# Mutating a nanobody against an addiction module antitoxin

The target was an addiction module antitoxin from Chloroflexota.

Target sequence: MYKLTFIPEVENDLKPLDISIRKRILGKVQWLSNHAHELPHEPLSGQWAGTYKLRVGDYRIVYDINHKQKTLIVYAIGHHREIYK

Starting nanobody, numbered sequentially along the chain: QVQLVESGGGLVQAGGSLRLSCAASGRTRRIGYMGWFRQAQGKEREFVATIRRYEDNTYYTNSVKGRFTISRDDATNTVYLQMNSLKPEDTAIYYCAALKGYHNEDYTSPGSYDYWGQGTQVTVSS

The two are predicted to dock like this:
């Protein structure tokens, strides 16, 4: 089980989302942290190279993972059309 | 795509104080450490201090402990270096630096840092 951390800017990412989408995203991120050691993580390229994405409907969660320290850090949450800008 | 802008350097008498500032702009979300290095004439760039973002973890080189204090304002993405009891040996160009990631263990090495400011001169006269 990995320690889940959100950087503070993610609160502003979540604030405009309606409650049902927010709950789905947070639930999926918790699931990700619980299974992090066994999952194939989907890498990003470009400005986000070295990080990964998790998909929830039209939304994406950008995160990093450290297997030695067993930590997962969420850097950004947003609509797939906006988040990589 | 992170820009670092230093300010606050200058000329000061030994025993005096200066406060350096470094503002980060651009895509700062991945920045896990921000800190200061310095380079005296004819010497290699050396670690001074760094702070891990969103945490109270501060790190200093031994020669500045007790005299320098690093702090951070998360709302403005700005770090500060309060330099007290300055000595002529502190004379150098001071560079702000930013390191991507929150898991990096090599935060005292200049080679680990991804972004650098232009530098600000600090001169301490006797």
């Amino acid at each position: 089980m990995y320690k889940l951390t959100f950087i503070p800017e993610v609160e502003n990412d979540l604030k405009p989302l309606d409650i049902s989408i927010r709950k789905r995203i947070l639930g999926k991120v918790q699931w990700l942290s619980n299974h992090a050691h066994e999952l194939p993580h989907e890498p990003l390229s470009g400005q986000w190279a070295g990080t990964y994405k998790l998909r929830v409907g039209d939304y994406r969660i950008v995160y990093d993972i450290n297997h030695k320290q067993k930590t997962l850090i969420v850097y950004a949450i947003g609509h797939h059309r906006e988040i990589y800008k | 795509q992170v820009q670092l802008v230093e300010s606050g350097g200058g000329l000061v008498q030994a025993g005096g104080s200066l406060r350096l500032s470094c503002a980060a702009s651009g895509r700062t979300r991945r920045i896990g450490y921000m800190g200061w290095f310095r380079q005296a004439q004819g010497k290699e760039r050396e670690f001074v201090a760094t702070i891990r973002r969103y945490e109270d973890n501060t790190y200093y080189t031994n020669s500045v402990k007790g005299r320098f204090t690093i702090s951070r304002d998360d709302a403005t993405n700005t770090v500060y270096l309060q330099m007290n009891s300055l000595k002529p040996e502190d004379t150098a160009i001071y560079y702000c630096a930013a390191l991507k990631g929150y898991h990096n263990e090599d935060y005292t090495s200049p080679g680990s840092y991804d972004y650098w400011g232009q530098g600000t001169q600090v001169t301490v006269s006797s």

Nothing was measured at the bench; every structure and every effect on binding was a computed prediction.

## CDR3 and its surroundings

The first mutant, D114N, was predicted to retain about the affinity of the parent, meaning the best design so far. Neither Asp114 nor Asn114 in the binder's CDR3 kept any contact with the target, so the lost charge had no evident partner there. The parent stayed as it was.

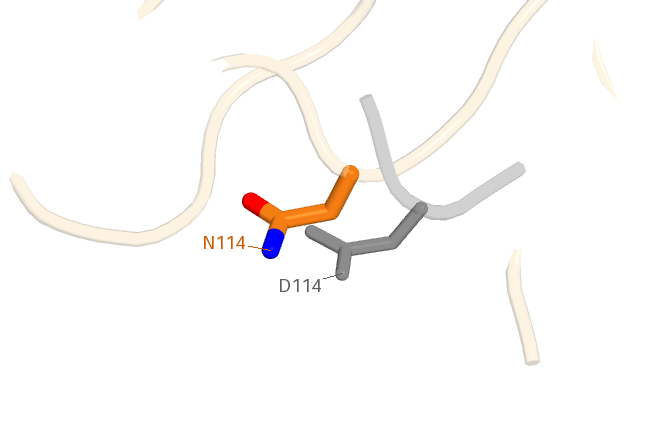
The D114N site, with no target residue near enough to draw; close-ups show the old side chain in gray, the new in orange and target residues in blue. Each close-up shows one of several predicted models, with close polar atoms joined by dashes; some don't hold up in repeat predictions, and the text doesn't count them.

Adding G101Q was expected to make little difference to binding, and it was not kept. The binder's Gly101 had only grazed target Tyr75, and the much longer glutamine found no lasting partner.

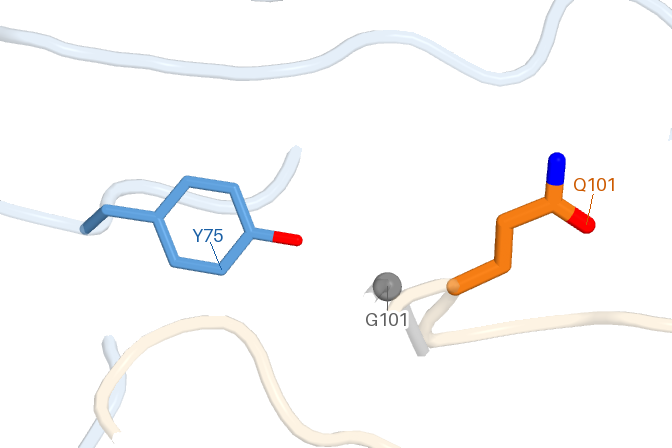
G101Q beside target Tyr75.

For H103N, modelled binding persisted essentially unchanged, and so did the parent. The binder's His103 had rested against target Asn66 and hydrogen-bonded to Thr71. Asparagine did both and also reached target Gln69, so one polar side chain apparently stood in for another.

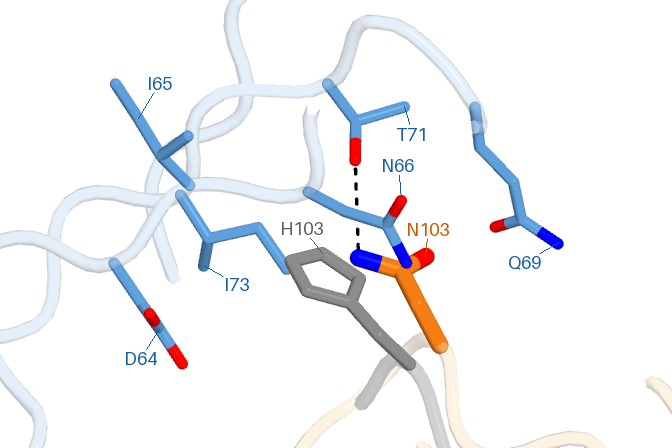
H103N among target Asp64, Asn66, Gln69, Thr71 and Ile73.

## The CDR1 arginines

With R30E, the predicted association deteriorated, and the mutant was dropped. The binder's Arg30 had lain against target Trp48 and Tyr75 while hydrogen-bonding to the backbone of Gln47 and Ala49. The mutant could not be placed reliably, but a shorter, negative side chain would plausibly fail to satisfy backbone carbonyls.

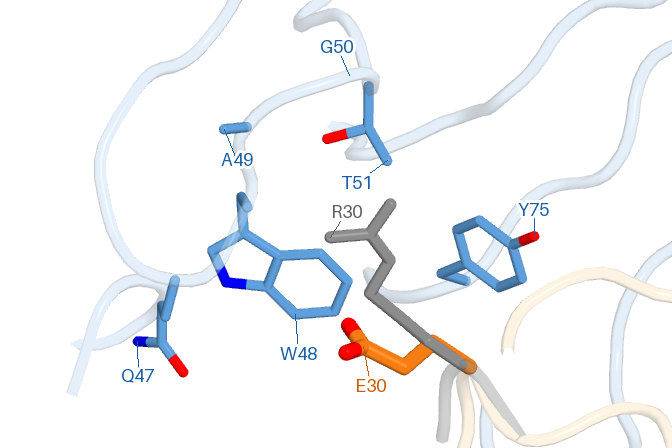
R30E laid onto the parent's pose, with target Gln47, Trp48, Ala49 and Tyr75.

R29N left computed affinity greatly diminished, and it too was dropped. The binder's Arg29 had formed a salt bridge with target Asp13, hydrogen-bonded to the Tyr75 backbone and leaned on Ile7 and Glu9. Again the mutant's position was uncertain; asparagine presumably lacked the reach and charge to tie these sites together.

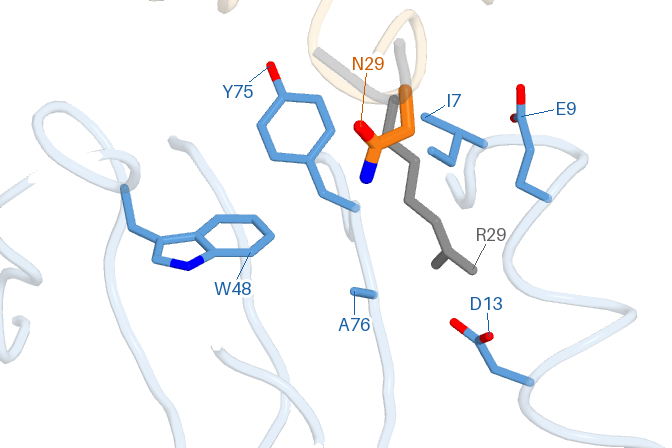
R29N with target Ile7, Glu9, Asp13 and Tyr75.

## CDR2 and the strand-facing side of CDR3

Adding D56G was predicted to leave binding much the same, so the parent stood. Neither aspartate nor glycine at this CDR2 position engaged the target steadily, although the binder's Tyr54 picked up a contact with target Thr5.

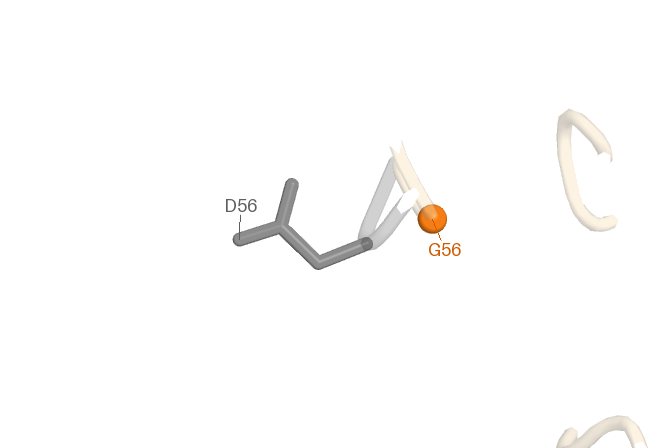
D56G, with the old binder laid onto the new pose and no target residue near enough to draw.

For H103F+T108Y, predicted binding improved, and the double mutant became the parent. The binder's Phe103 gave up histidine's hydrogen bond to target Thr71 but spread across Asp64, Ile65, Asn66, Thr71 and Ile73. Even polar strand residues offer carbon surfaces on which a ring can lie. Binder position 108 made no lasting contact as threonine or tyrosine, which made Phe103 the likelier contributor, though this mutant could not separate the two.

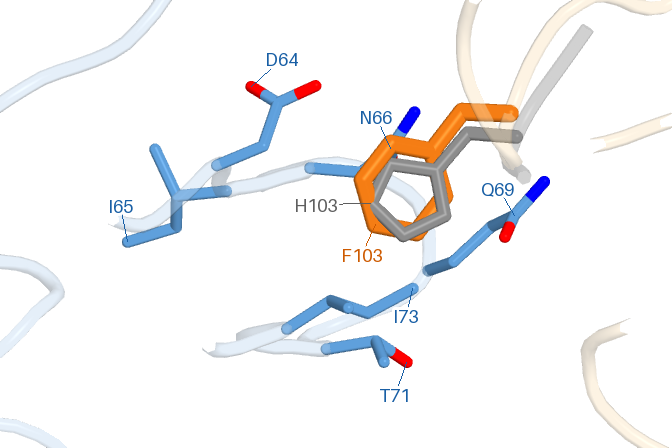
H103F against target Asp64, Ile65, Asn66, Thr71 and Ile73.

With R53Y, the modelled association improved, and the mutation was carried forward. The binder's Arg53 had touched target Pro8 and formed a salt bridge with Glu9, whereas Tyr53 held no steady contact.

The gain therefore seemed indirect. The binder's Tyr54 now hydrogen-bonded to target Glu9, and the backbone of binder Tyr102 to target Tyr75. Meanwhile, binder Arg29 left target Glu9, and binder Glu55 lost a salt bridge with target Lys3. Removing the arginine may have freed Glu9 for a more useful partner.

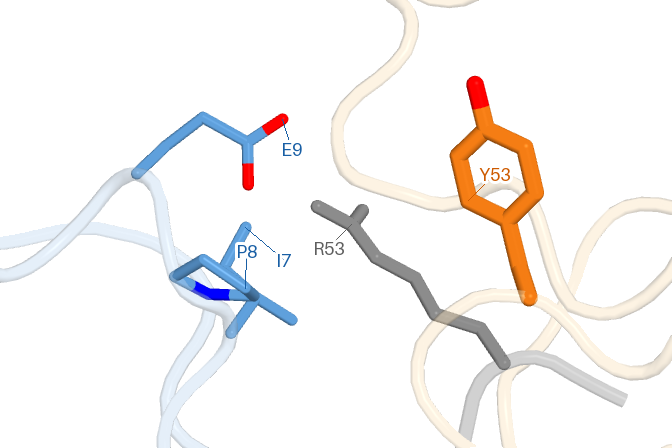
R53Y near target Ile7, Pro8 and Glu9.

## Basic side chains in CDR1 and CDR2

R30K retained roughly the parent's computed affinity and was not adopted. Like the binder's Arg30 in this parent, lysine lay against target Trp48, Thr51 and Tyr75 and hydrogen-bonded to the Ala49 backbone. Taken with R30E, this suggested that the site wanted a long, positive hydrogen-bond donor, not necessarily arginine.

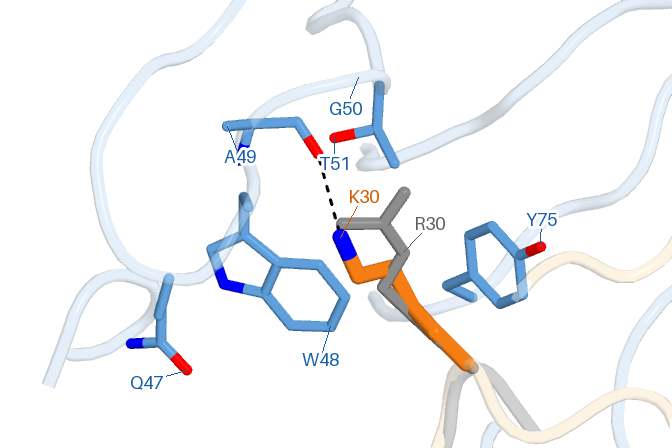
R30K with target Trp48, Ala49, Thr51 and Tyr75.

Adding R52K was expected to make binding tighter, and this mutant became the parent. Neither Arg52 nor Lys52 of the binder touched the target consistently, so the contacts did not explain the gain.

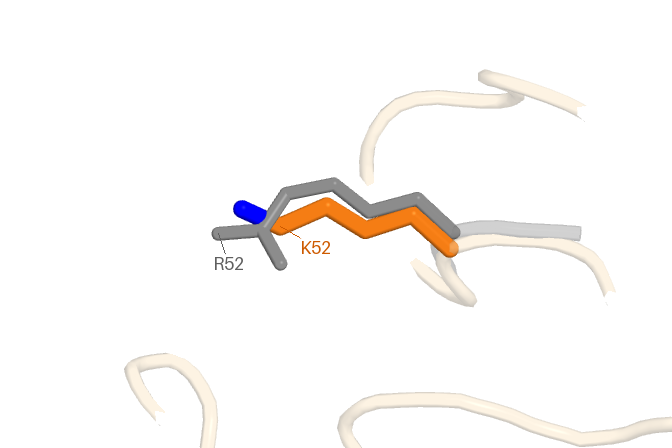
The R52K site, with no target residue near enough to draw.

## CDR2 against target Ile7 to Glu9

For Y54F, predicted binding deteriorated sharply, and the parent was kept. The binder's Tyr54 had covered target Ile7, Pro8 and Glu9 and hydrogen-bonded to Glu9. Phenylalanine, lacking the hydroxyl, left Glu9 and sat on Thr5, Ile7 and Pro8.

Elsewhere, binder Arg30 lost target Thr51, and binder Tyr102 lost its backbone hydrogen bond to target Tyr75 while gaining Ile7. The binder's Tyr53 reached target Pro8 and hydrogen-bonded to Glu9, evidently without compensating. The Tyr54 hydroxyl probably helped seat the wider interface.

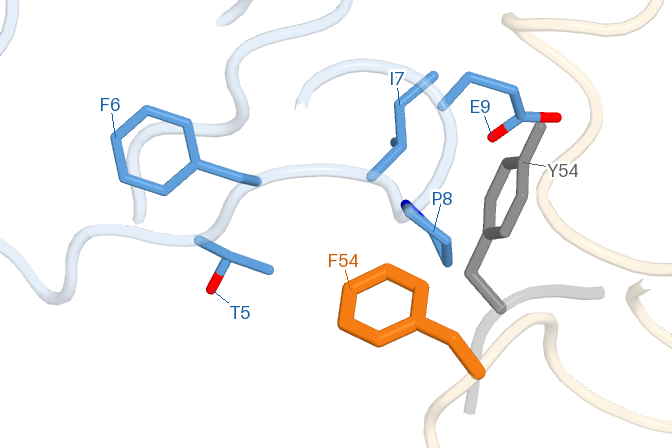
Y54F with target Thr5, Ile7, Pro8 and Glu9.

With Y54N, the computed association was far poorer, and the mutation was discarded. The binder's Asn54 touched only target Ile7. Binder Tyr102 no longer lay against target Tyr75, although binder Arg30 regained a hydrogen bond to the target's Gln47 backbone. Since neither a bare ring nor a short polar group sufficed, the position appeared to need both tyrosine's ring and its hydroxyl.

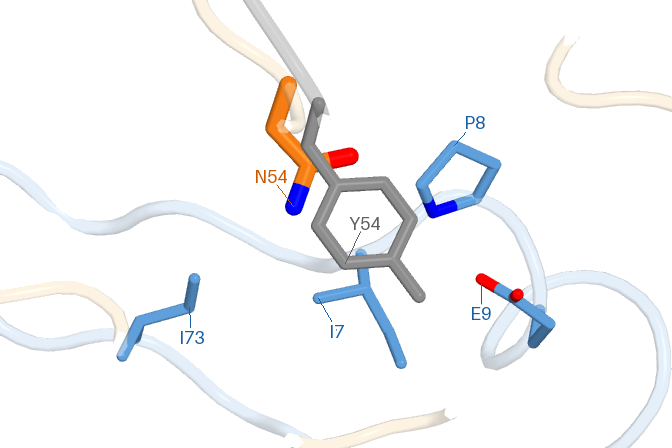
Y54N with target Ile7, Pro8, Glu9 and Ile73.

## CDR1 and CDR3 around the target's strands

R29Y+Y102I left predicted affinity greatly diminished and was not carried forward. In the parent, binder Arg29 had contacted target Ile7 and Trp48 and linked Asp13 to the Tyr75 backbone. Binder Tyr102 had covered target Ile73 and Tyr75, its backbone hydrogen-bonding to the latter. The mutant gave no trustworthy placement, and the lost charge, the lost ring or both could have been responsible.

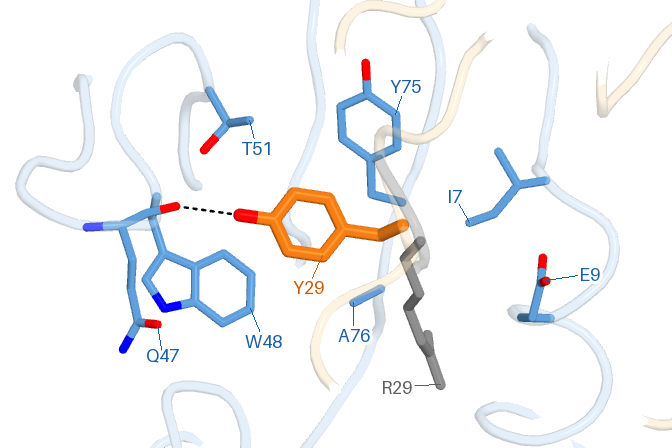
R29Y with target Ile7, Glu9, Trp48 and Tyr75.

Adding the reversion F103H was expected to make binding much weaker, so phenylalanine stayed. The binder's His103 exchanged the broad strand contact for a hydrogen bond to target Asp64. Binder Tyr54 let go of target Glu9, and binder Arg29 of target Trp48. New hydrogen bonds, from binder Arg30 to the target's Gln47 backbone and from the binder's Tyr102 backbone to target Asn66, did not offset this. Because Tyr108 remained in the binder, this mutant isolated the value of Phe103, at least in this parent.

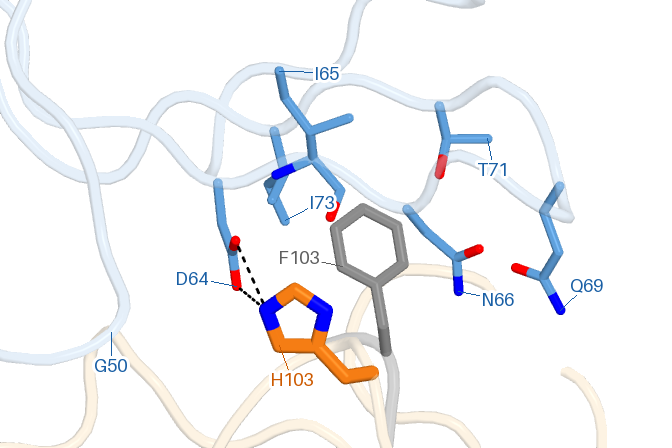
F103H among target Asp64, Ile65, Asn66, Thr71 and Ile73.

For Y102V, modelled binding fell far below that of the parent, which was retained. Where the binder's tyrosine had lain on target Ile73 and Tyr75, valine merely brushed them and Gln69, and the backbone hydrogen bond was gone. Binder Tyr54 also lost target Glu9 and met Ile73 instead. A short, branched side chain probably could not span this surface.

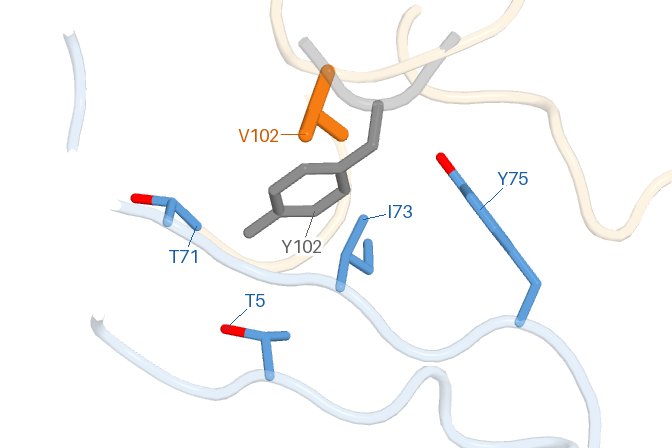
Y102V with target Thr5, Thr71, Ile73 and Tyr75.

With Y102R, the predicted association deteriorated severely, and the parent again stood. The binder's Arg102 reached target Ile73 but lost both the packing and the backbone hydrogen bond with Tyr75, while binder Arg29 slipped off target Trp48. Length alone apparently could not replace an aromatic ring.

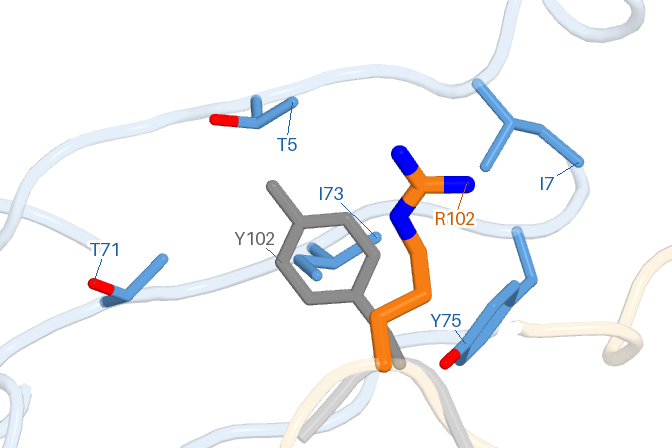
Y102R with target Thr5, Ile7, Thr71, Ile73 and Tyr75.

## The interface as a whole

The best design carried R52K+R53Y+H103F+T108Y. It was predicted to bind far better than the starting nanobody, with a confidently modelled interface.

Final sequence: QVQLVESGGGLVQAGGSLRLSCAASGRTRRIGYMGWFRQAQGKEREFVATIKYYEDNTYYTNSVKGRFTISRDDATNTVYLQMNSLKPEDTAIYYCAALKGYFNEDYYSPGSYDYWGQGTQVTVSS

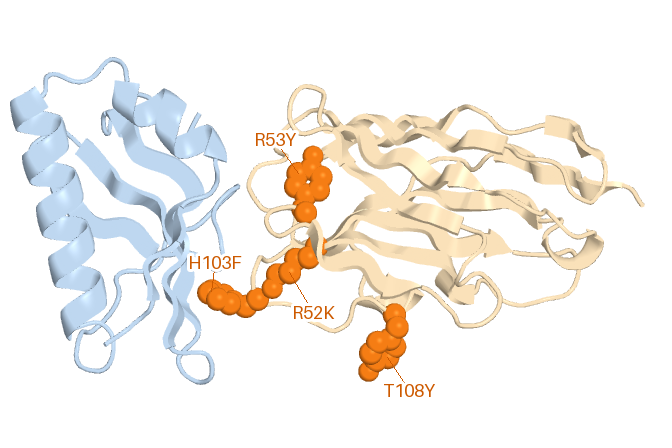
The final complex, with the target in pale blue, the binder in pale orange and the side chains changed from the start as orange spheres.

In the binder's CDR1, the predictions favored arginine at 29, joining target Asp13 to the Tyr75 backbone, and arginine or lysine at 30, against target Trp48 and the neighboring loop backbone. Binder Arg27 held target Gln47 but was never varied. In CDR2 they favored tyrosine at 54, lying on target Ile7 and Pro8 and hydrogen-bonding to Glu9; binder Lys52 and Tyr53 helped without steady contacts of their own. In CDR3 they favored aromatic rings over the target's strands, with tyrosine at 102 and phenylalanine at 103.

Single mutations at binder positions 56, 101 and 114 made little predicted difference. The changes to avoid, on these predictions, were shortening and neutralizing Arg29, reversing the charge at 30, stripping Tyr54 of its hydroxyl or ring, replacing Tyr102 with a small or flexible side chain, and returning 103 to a polar histidine.